How do you grip a helical surface where exposed hydrophobic side chains lie among arginines and a glutamate? A binder must cover the greasy parts while finding partners for the charges and for the backbone of an adjoining loop. That is the problem posed by this site on a resolvase/invertase-type recombinase catalytic domain-containing protein from Planococcaceae.

The target sequence, possibly one domain of the protein, is: MTAQGQAALSLAEFDKSAMMDGIRSMIHEAAITGARLVFIVNEKLGTTREAIFIVTLLRLHGYEVKFHQEGISIKL

The starting binder is an antibody Fv: VH: EVKLEESGGGLVQPGGSMKLSCVASGFSIGLYIMNWVRQSPEKGLDWVAEIFPGLPDAVTHYAESVKGRFTISRDDSKNSVYLQMNNLRPEDTGIYYCTPFEPSSDYWGQGTLVTVSA VL: DVVMTQTPLSLPVSLGDQASISCRSSQSLLTEFGNTLLHWFLQKPGQSPKLLIYKASNRASGVPERFSGSGSGTDFTLKISRVEAEDLGVYFCSQWNFDSLTFGGGTKLEIK

Co-folded model of the target and the binder:
């Protein structure tokens, strides 16, 4: 029996996390200024698993997201 | 060039089992939710299962009609998705496609035919 | 699960007619970001489905301007302003959420 309730957030819990709220704020501010693309550097994406969750959640919310060597791009 | 190649279909009797495979090229499945979708003349397009990225312990969801009988899995190192189908029924007959989730574009292979008939 | 109800099941037309296909969802498809996760596909005879419209109103790459999508919340419409022979086939609406991808029952666009 593993001690499994204390490790990483589930995707649903991650969707409510402070990290994901930060991503939402970046998108909102870019959209207000009329930007058509937001780039988020690797340093703001956390671990590999967290980055995959961010991309997955953004796609589930309807955004086109691509991986690049230095971060992700989100088409608004 | 993105390609998806489904395989493993064929004729099977009710109550039987079958495993479908899907091999992707031109993109990494490790970054995508992957789905099985089936199509029959009676039901049209009918979603079967999804598997989230983020191995190990990837989240899966199933259509109610297949829950408990079908198991989706992925092997990101082989860029492949699988569907284990058990206790097959005639209503499971159809062409099975695997497809990644992408909100602004789509990719489909040719599908693999599963026929469940006495 | 989100239920997608599509009407009509069959839509006979003459070439050059306007066609209109309806899709209704059992719950709102609007996300917190303002995206509406309703998509339309066309499947021509003998082919795999192809995306026509994503996020209710955006045409996919290569889709002619005679196709337009509209709607909000739970009620959606696909319109073809002047039907051409290449438009014949079965149209599906679909939605995606965390738990499932579901499709409407399809509308067969055919010559009367």
């Amino acid at each position: 029996m593993t001690a499994q309730g204390q490790a990483a957030l589930s995707l649903a819990e991650f969707d409510k996390s402070a990290m994901m709220d930060g991503i939402r704020s970046m998108i909102h501010e870019a959209a207000i200024t009329g930007a058509r693309l937001v780039f988020i550097v690797n340093e703001k994406l956390g671990t590999t698993r967290e980055a995959i969750f961010i991309v997955t959640l953004l796609r589930l919310h309807g955004y086109e997201v691509k991986f690049h060597q230095e971060g992700i791009s989100i088409k608004l | 060039e993105v390609k998806l190649e489904e395989s493993g279909g064929g004729l099977v009797q009710p109550g039987g089992s079958m495993k479908l495979s899907c091999v992707a090229s031109g993109f990494s499945i490790g970054l995508y939710i992957m789905n099985w979708v089936r199509q029959s003349p009676e039901k049209g397009l009918d979603w079967v299962a999804e598997i989230f990225p983020g191995l190990p312990d990837a989240v899966t969801h199933y259509a109610e009609s297949v829950k408990g009988r079908f198991t989706i899995s992925r092997d990101d190192s082989k860029n492949s998705v699988y569907l284990q189908m058990n206790n097959l029924r005639p209503e499971d007959t159809g062409i099975y496609y695997c497809t990644p989730f992408e909100p602004s574009s789509d990719y489909w292979g040719q599908g693999t035919l599963v026929t469940v008939s006495a | 699960d989100v239920v997608m109800t599509q009407t009509p099941l069959s839509l006979p037309v003459s070439l050059g007619d306007q066609a209109s296909i309806s899709c209704r969802s059992s719950q709102s498809l609007l996300t917190e970001f303002g995206n509406t996760l309703l998509h339309w596909f066309l499947q021509k005879p003998g082919q795999s489905p192809k995306l026509l419209i994503y996020k209710a109103s955006n045409r996919a790459s290569g889709v002619p301007e005679r196709f337009s999508g509209s709607g909000s919340g739970t009620d959606f419409t696909l319109k073809i302003s002047r039907v051409e022979a290449e438009d014949l086939g079965v149209y599906f609406c679909s939605q995606w959420n965390f738990d499932s991808l579901t499709f409407g029952g399809g509308t067969k666009l055919e010559i009367k």

Nothing here is measured in a lab: structures and effects alike are computed. Binder residues carry H: or L: for the heavy or light chain, and target residues have no prefix. Numbering runs sequentially along each chain. Each design is made from the baseline, the best binder so far, and compared with it.

Begin in CDR-L1 with L:T31N, L:F33W and L:N35S. L:T31 rests on H61, L:F33 lies against R24, H61 and Y63, and L:N35 hydrogen-bonds to the H61 backbone and touches G62. In the prediction, these swaps appear to impair binding severely, so the baseline stands. No reliable pose emerges to explain why, though serine may be too short to keep asparagine's hydrogen bond.

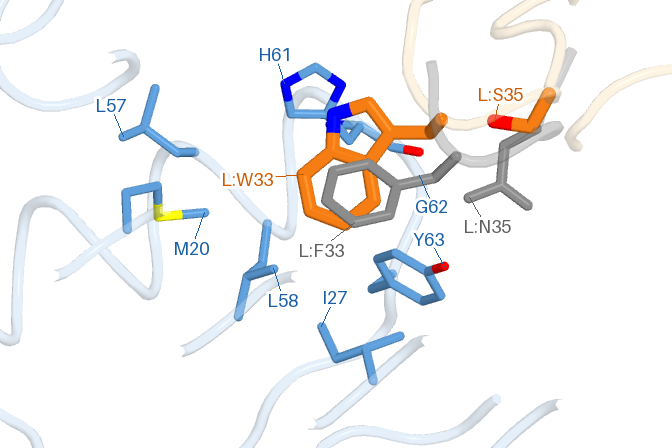
L:F33W and L:N35S are overlaid on the baseline pose near H61, G62 and Y63, with old side chains gray, new ones orange and target residues blue. Only one of the repeated predictions is pictured each time, with dashes for its possible hydrogen bonds; the discussion ignores those that don't recur across predictions.

The second design combines H:E102D and H:P103G in CDR-H3 with L:N35L. H:E102 forms a salt bridge with R59, H:P103 sits against R59 and G62, and L:N35 bonds to the H61 backbone. Should these swaps be adopted, the target is expected to be held far more weakly, so we drop them. The pose is uncertain, and a shorter acid, a floppier loop and a missing amide are all plausible causes.

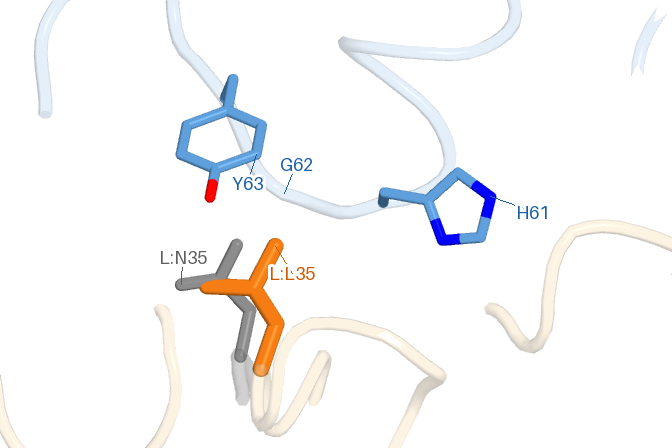
L:N35L is overlaid on the baseline pose beside H61, G62 and Y63.

Next come H:Y32F, L:E32S and L:F98H. H:Y32 leans on R59, L:E32 pairs with R24 and touches H61, and L:F98 in CDR-L3 covers L57 and L60. This variant is a worse predicted binder than the baseline and is set aside. H:F32 still meets R59, but L:S32 only grazes H61 and L:H98 finds no lasting partner. Uncovering the two leucines may be the cost, perhaps along with the lost salt bridge.

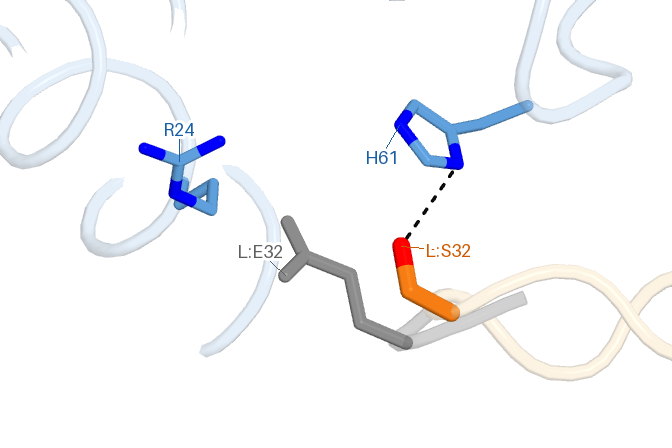
L:E32S is shown with R24 and H61.

Now take H:L31I, H:Y32F and H:P56R. In CDR-H1, H:L31 touches F67 and hydrogen-bonds to R59 through its own backbone, while H:Y32 flanks R59. H:P56 in CDR-H2 just brushes R49. The trio appears to weaken modelled binding greatly and is discarded. Without a trustworthy pose, repulsion between the new arginine and R49 is only a guess.

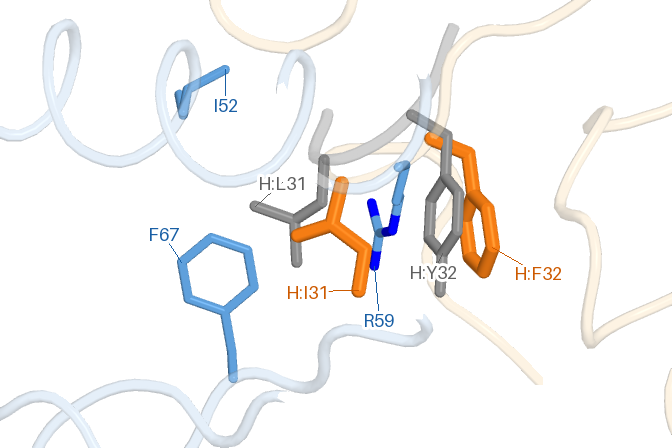
H:L31I and H:Y32F are overlaid on the baseline pose near I52, R59 and F67.

The fifth design carries H:Y32W, H:F101V and L:N35M. H:Y32 contacts R59, H:F101 in CDR-H3 lies across R59 and L60, and L:N35 holds the H61 backbone. With these swaps, the predicted hold on the target will be much weaker, so the baseline stays. The binder cannot be placed with confidence. Valine may cover less than a ring does, and methionine cannot reproduce an amide's hydrogen bonding.

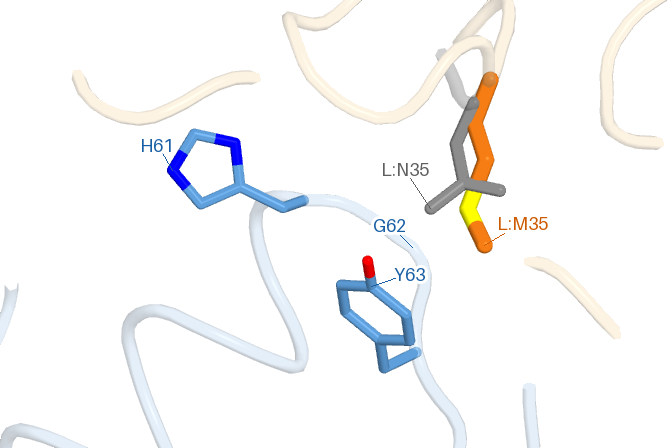
L:N35M is shown with H61, G62 and Y63.

Consider H:Y32F with H:P53L and H:S104A. H:Y32 meets R59, H:P53 nestles against the helical residues I52 and T56, and H:S104 hydrogen-bonds to E64. The variant is computed to be a far worse binder than the baseline and is not kept. Its pose is unresolved. Alanine lacks the hydroxyl that E64 accepts a bond from, and leucine may reshape CDR-H2, but the effects cannot be separated.

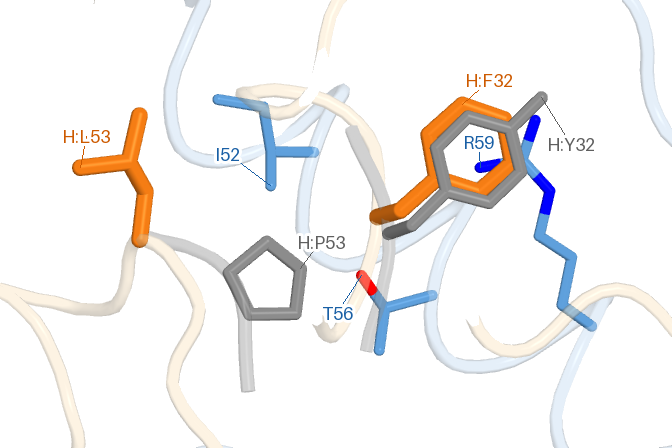
H:P53L and H:Y32F are shown with I52, T56 and R59.

The seventh design makes one swap, H:F101L, replacing the ring that lies on R59 and L60. It appears to impair predicted binding sharply, and phenylalanine stays. There is no dependable pose, but here the loss belongs to one position. Hydrophobicity alone seems insufficient, perhaps because a flat ring fits against arginine in a way that a branched chain cannot.

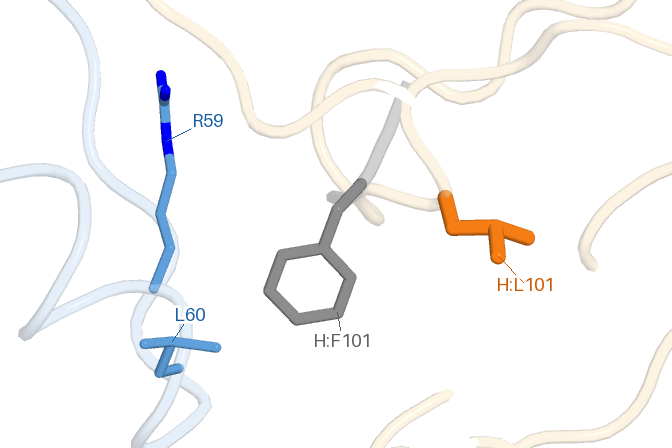
H:F101L is shown with R59 and L60.

L:F33Y adds a hydroxyl to the ring that touches R24, H61 and Y63. Should it be adopted, the target is predicted to be held about equally tightly, so the baseline is unchanged. Tyrosine keeps the same partners, suggesting that the ring is what matters. Meanwhile L:E32 loses its salt bridge to R24 and its contact with H61, so those may be dispensable.

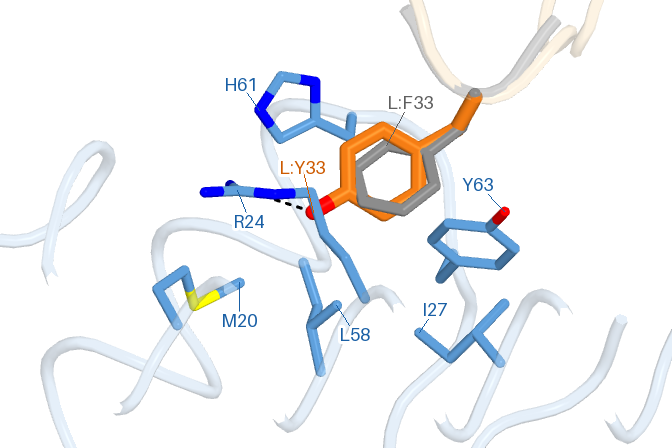
L:F33Y is shown among R24, I27, H61 and Y63.

H:E102R reverses the charge of the residue that pairs with R59. The variant is a worse predicted binder than the baseline, so glutamate remains. No firm pose is available, but the likely reason is that an attraction to R59 becomes a repulsion.

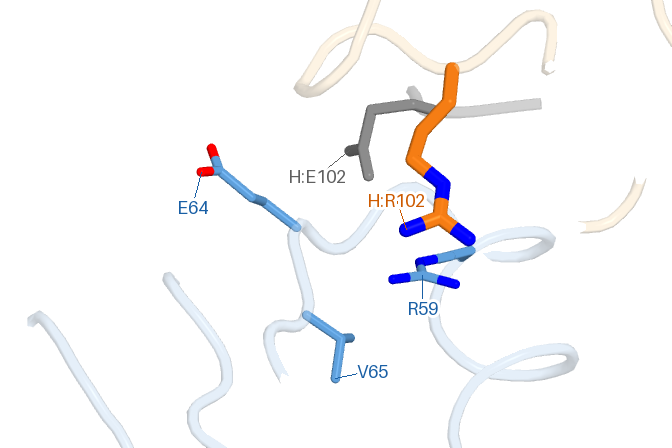
H:E102R is overlaid on the baseline pose near R59, E64 and V65.

H:L31T changes the residue that touches F67 and offers its backbone to R59. The swap appears to improve predicted binding, and this design becomes the baseline. Threonine keeps both interactions and adds a side-chain hydrogen bond to R59, while L:F33 gains contact with I27. A small polar side chain probably suits this spot because it can serve the arginine and still touch the aromatic ring.

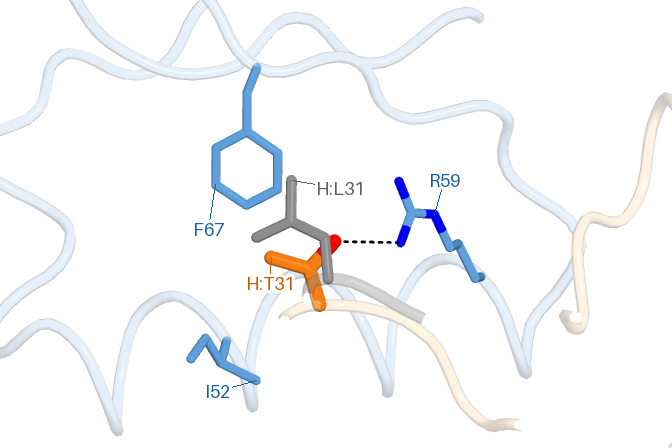
H:L31T is shown with I52, R59 and F67.

On that background, try H:F101Y, L:F33R and L:L37I. H:F101 covers R59 and L60, L:F33 meets R24, I27, H61 and Y63, and L:L37 skims L60, H61 and G62. If these are adopted, the modelled grip will be far weaker, so we leave them out. The pose shifts: H:Y101 keeps only L60, L:I37 rests on G62, and L:R33 brings its positive charge close to R24. The L:E32 salt bridge goes, as do the contacts of H:F52 with L60 and L:T31 with H61. Repulsion is a reasonable suspect, though the added hydroxyl may contribute.

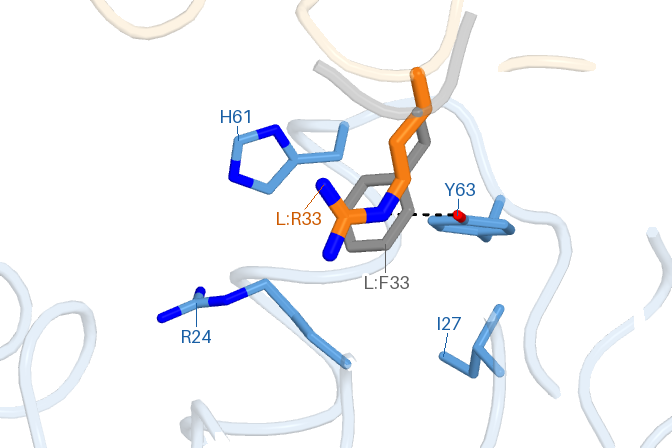
L:F33R is shown with R24, I27, H61 and Y63.

The twelfth design joins H:G54D, H:F101I and H:P103S. H:G54 scarcely reaches I52, while H:F101 and H:P103 both press on R59 and touch L60 and G62, respectively. This is a worse computed binder than the baseline and goes no further. H:D54 has no stable partner, H:I101 only brushes R59, and H:S103 only brushes G62. H:L55 picks up I52 and F53, but that apparently cannot offset looser packing around R59.

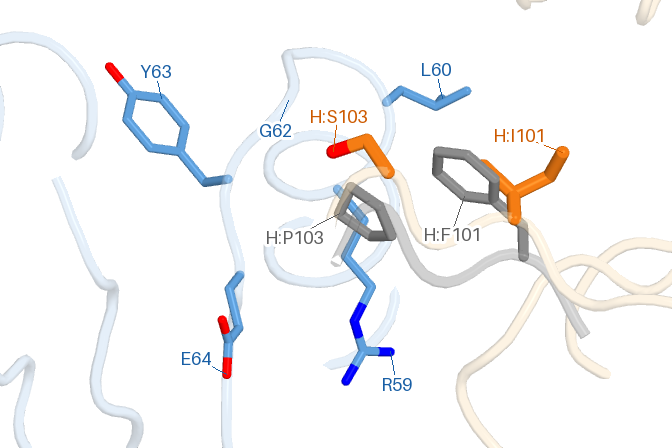
H:P103S and H:F101I are shown with R59, L60 and G62.

Now combine H:P56I, H:A58G and H:F101H. In the baseline, neither H:P56 nor H:A58 touches the target consistently, and H:F101 lies on R59 and L60. Together the swaps appear to improve predicted binding greatly, and all three enter the baseline. H:I56 settles onto I52, F53 and T56, H:G58 makes no steady contact, and H:H101 keeps R59 and L60. H:T31 and H:L55 also reach I52, although H:F52 lets go of T56 and L60, and H:E102 comes near the like charge of E64. Covering the hydrophobic helix face plausibly drives the gain, with glycine perhaps easing the loop into place and histidine preserving a flat ring. No design isolates any of the three, so the credit stays with the set.

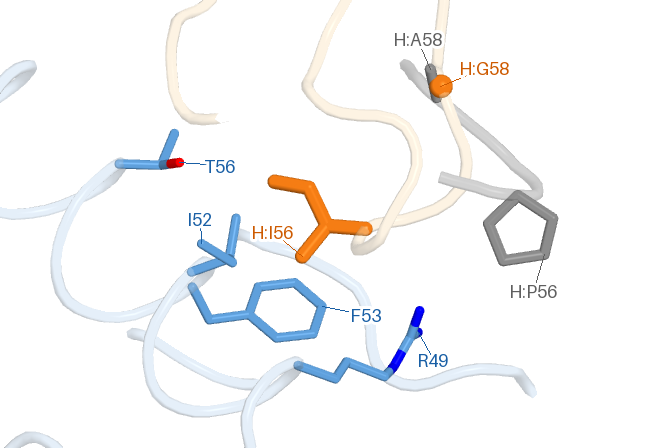
H:P56I and H:A58G are shown near R49, I52, F53 and T56, with the old binder overlaid on the new pose.

The next design brings H:S104P, L:N35I and L:N97T. H:S104 bonds to E64, L:N35 bonds to the H61 backbone and touches G62, and L:N97 lightly meets L60. Should they be adopted, the target is expected to be held more weakly, so the baseline stands. H:P104 now merely rests on E64, L:I35 lies against G62 and Y63, and L:T97 still grazes L60. H:P103 also slips off R59. Nonpolar contact seems a poor substitute for the hydrogen bonds to this target loop.

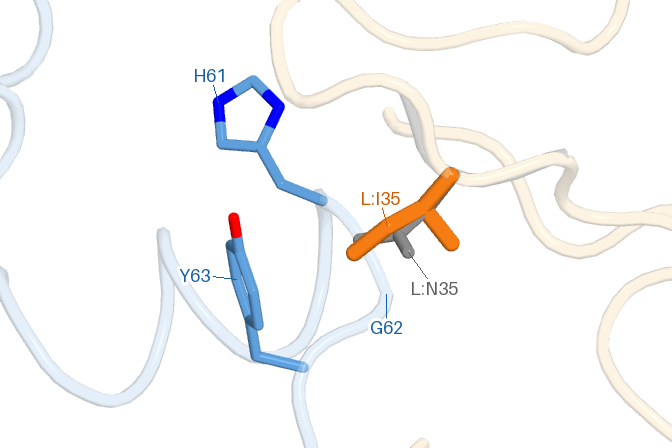
L:N35I is shown with H61, G62 and Y63.

H:G30Y puts a large ring on a CDR-H1 position that has no regular contact with the target. The variant is predicted to be about as good a binder as the baseline and is not taken up. Tyrosine only skims T48 and I52, probably burying too little to matter. H:F52 regains T56 and H:L55 reaches T48, without evident benefit.

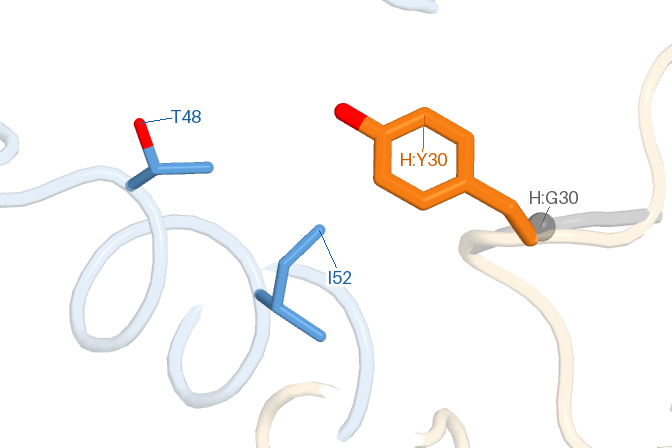
H:G30Y is shown with T48 and I52.

The best design overall carries H:L31T, H:P56I, H:A58G and H:F101H. Its interface is confidently modelled, and it is predicted to bind far better than the starting antibody.

Its sequence is: VH: EVKLEESGGGLVQPGGSMKLSCVASGFSIGTYIMNWVRQSPEKGLDWVAEIFPGLIDGVTHYAESVKGRFTISRDDSKNSVYLQMNNLRPEDTGIYYCTPHEPSSDYWGQGTLVTVSA VL: DVVMTQTPLSLPVSLGDQASISCRSSQSLLTEFGNTLLHWFLQKPGQSPKLLIYKASNRASGVPERFSGSGSGTDFTLKISRVEAEDLGVYFCSQWNFDSLTFGGGTKLEIK

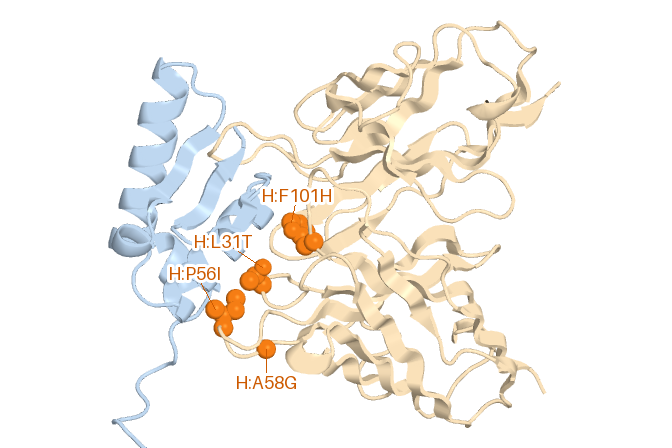
The whole final complex is shown with the target pale blue, the binder pale orange and the side chains that differ from the start as orange spheres.

The predictions favor a binder that surrounds R59, with a small hydrogen-bonding side chain at H:31, an acid at H:102, and packing from H:Y32 and H:P103. At H:101 they favor a compact flat ring, phenylalanine or histidine. Leucine there is costly on its own, while valine, isoleucine and tyrosine occur only in combinations that lose ground. On the helix face of I52, F53 and T56, the favored arrangement has a branched hydrophobe at H:56, tested only together with H:G58 and H:H101. Nearby, H:D57 and the H:L55 backbone engage R49.

Elsewhere, the predictions favor keeping the target's leucines covered by H:I33, H:F52 and L:F98, and keeping phenylalanine or tyrosine at L:33. They also lean toward hydrogen-bonding side chains at L:35 for the H61 backbone and at H:104 for E64, although that evidence comes from combined swaps. They disfavor placing positive charge beside R59 or R24, loosening the packing around R59, and trading the loop's polar partners for greasy ones.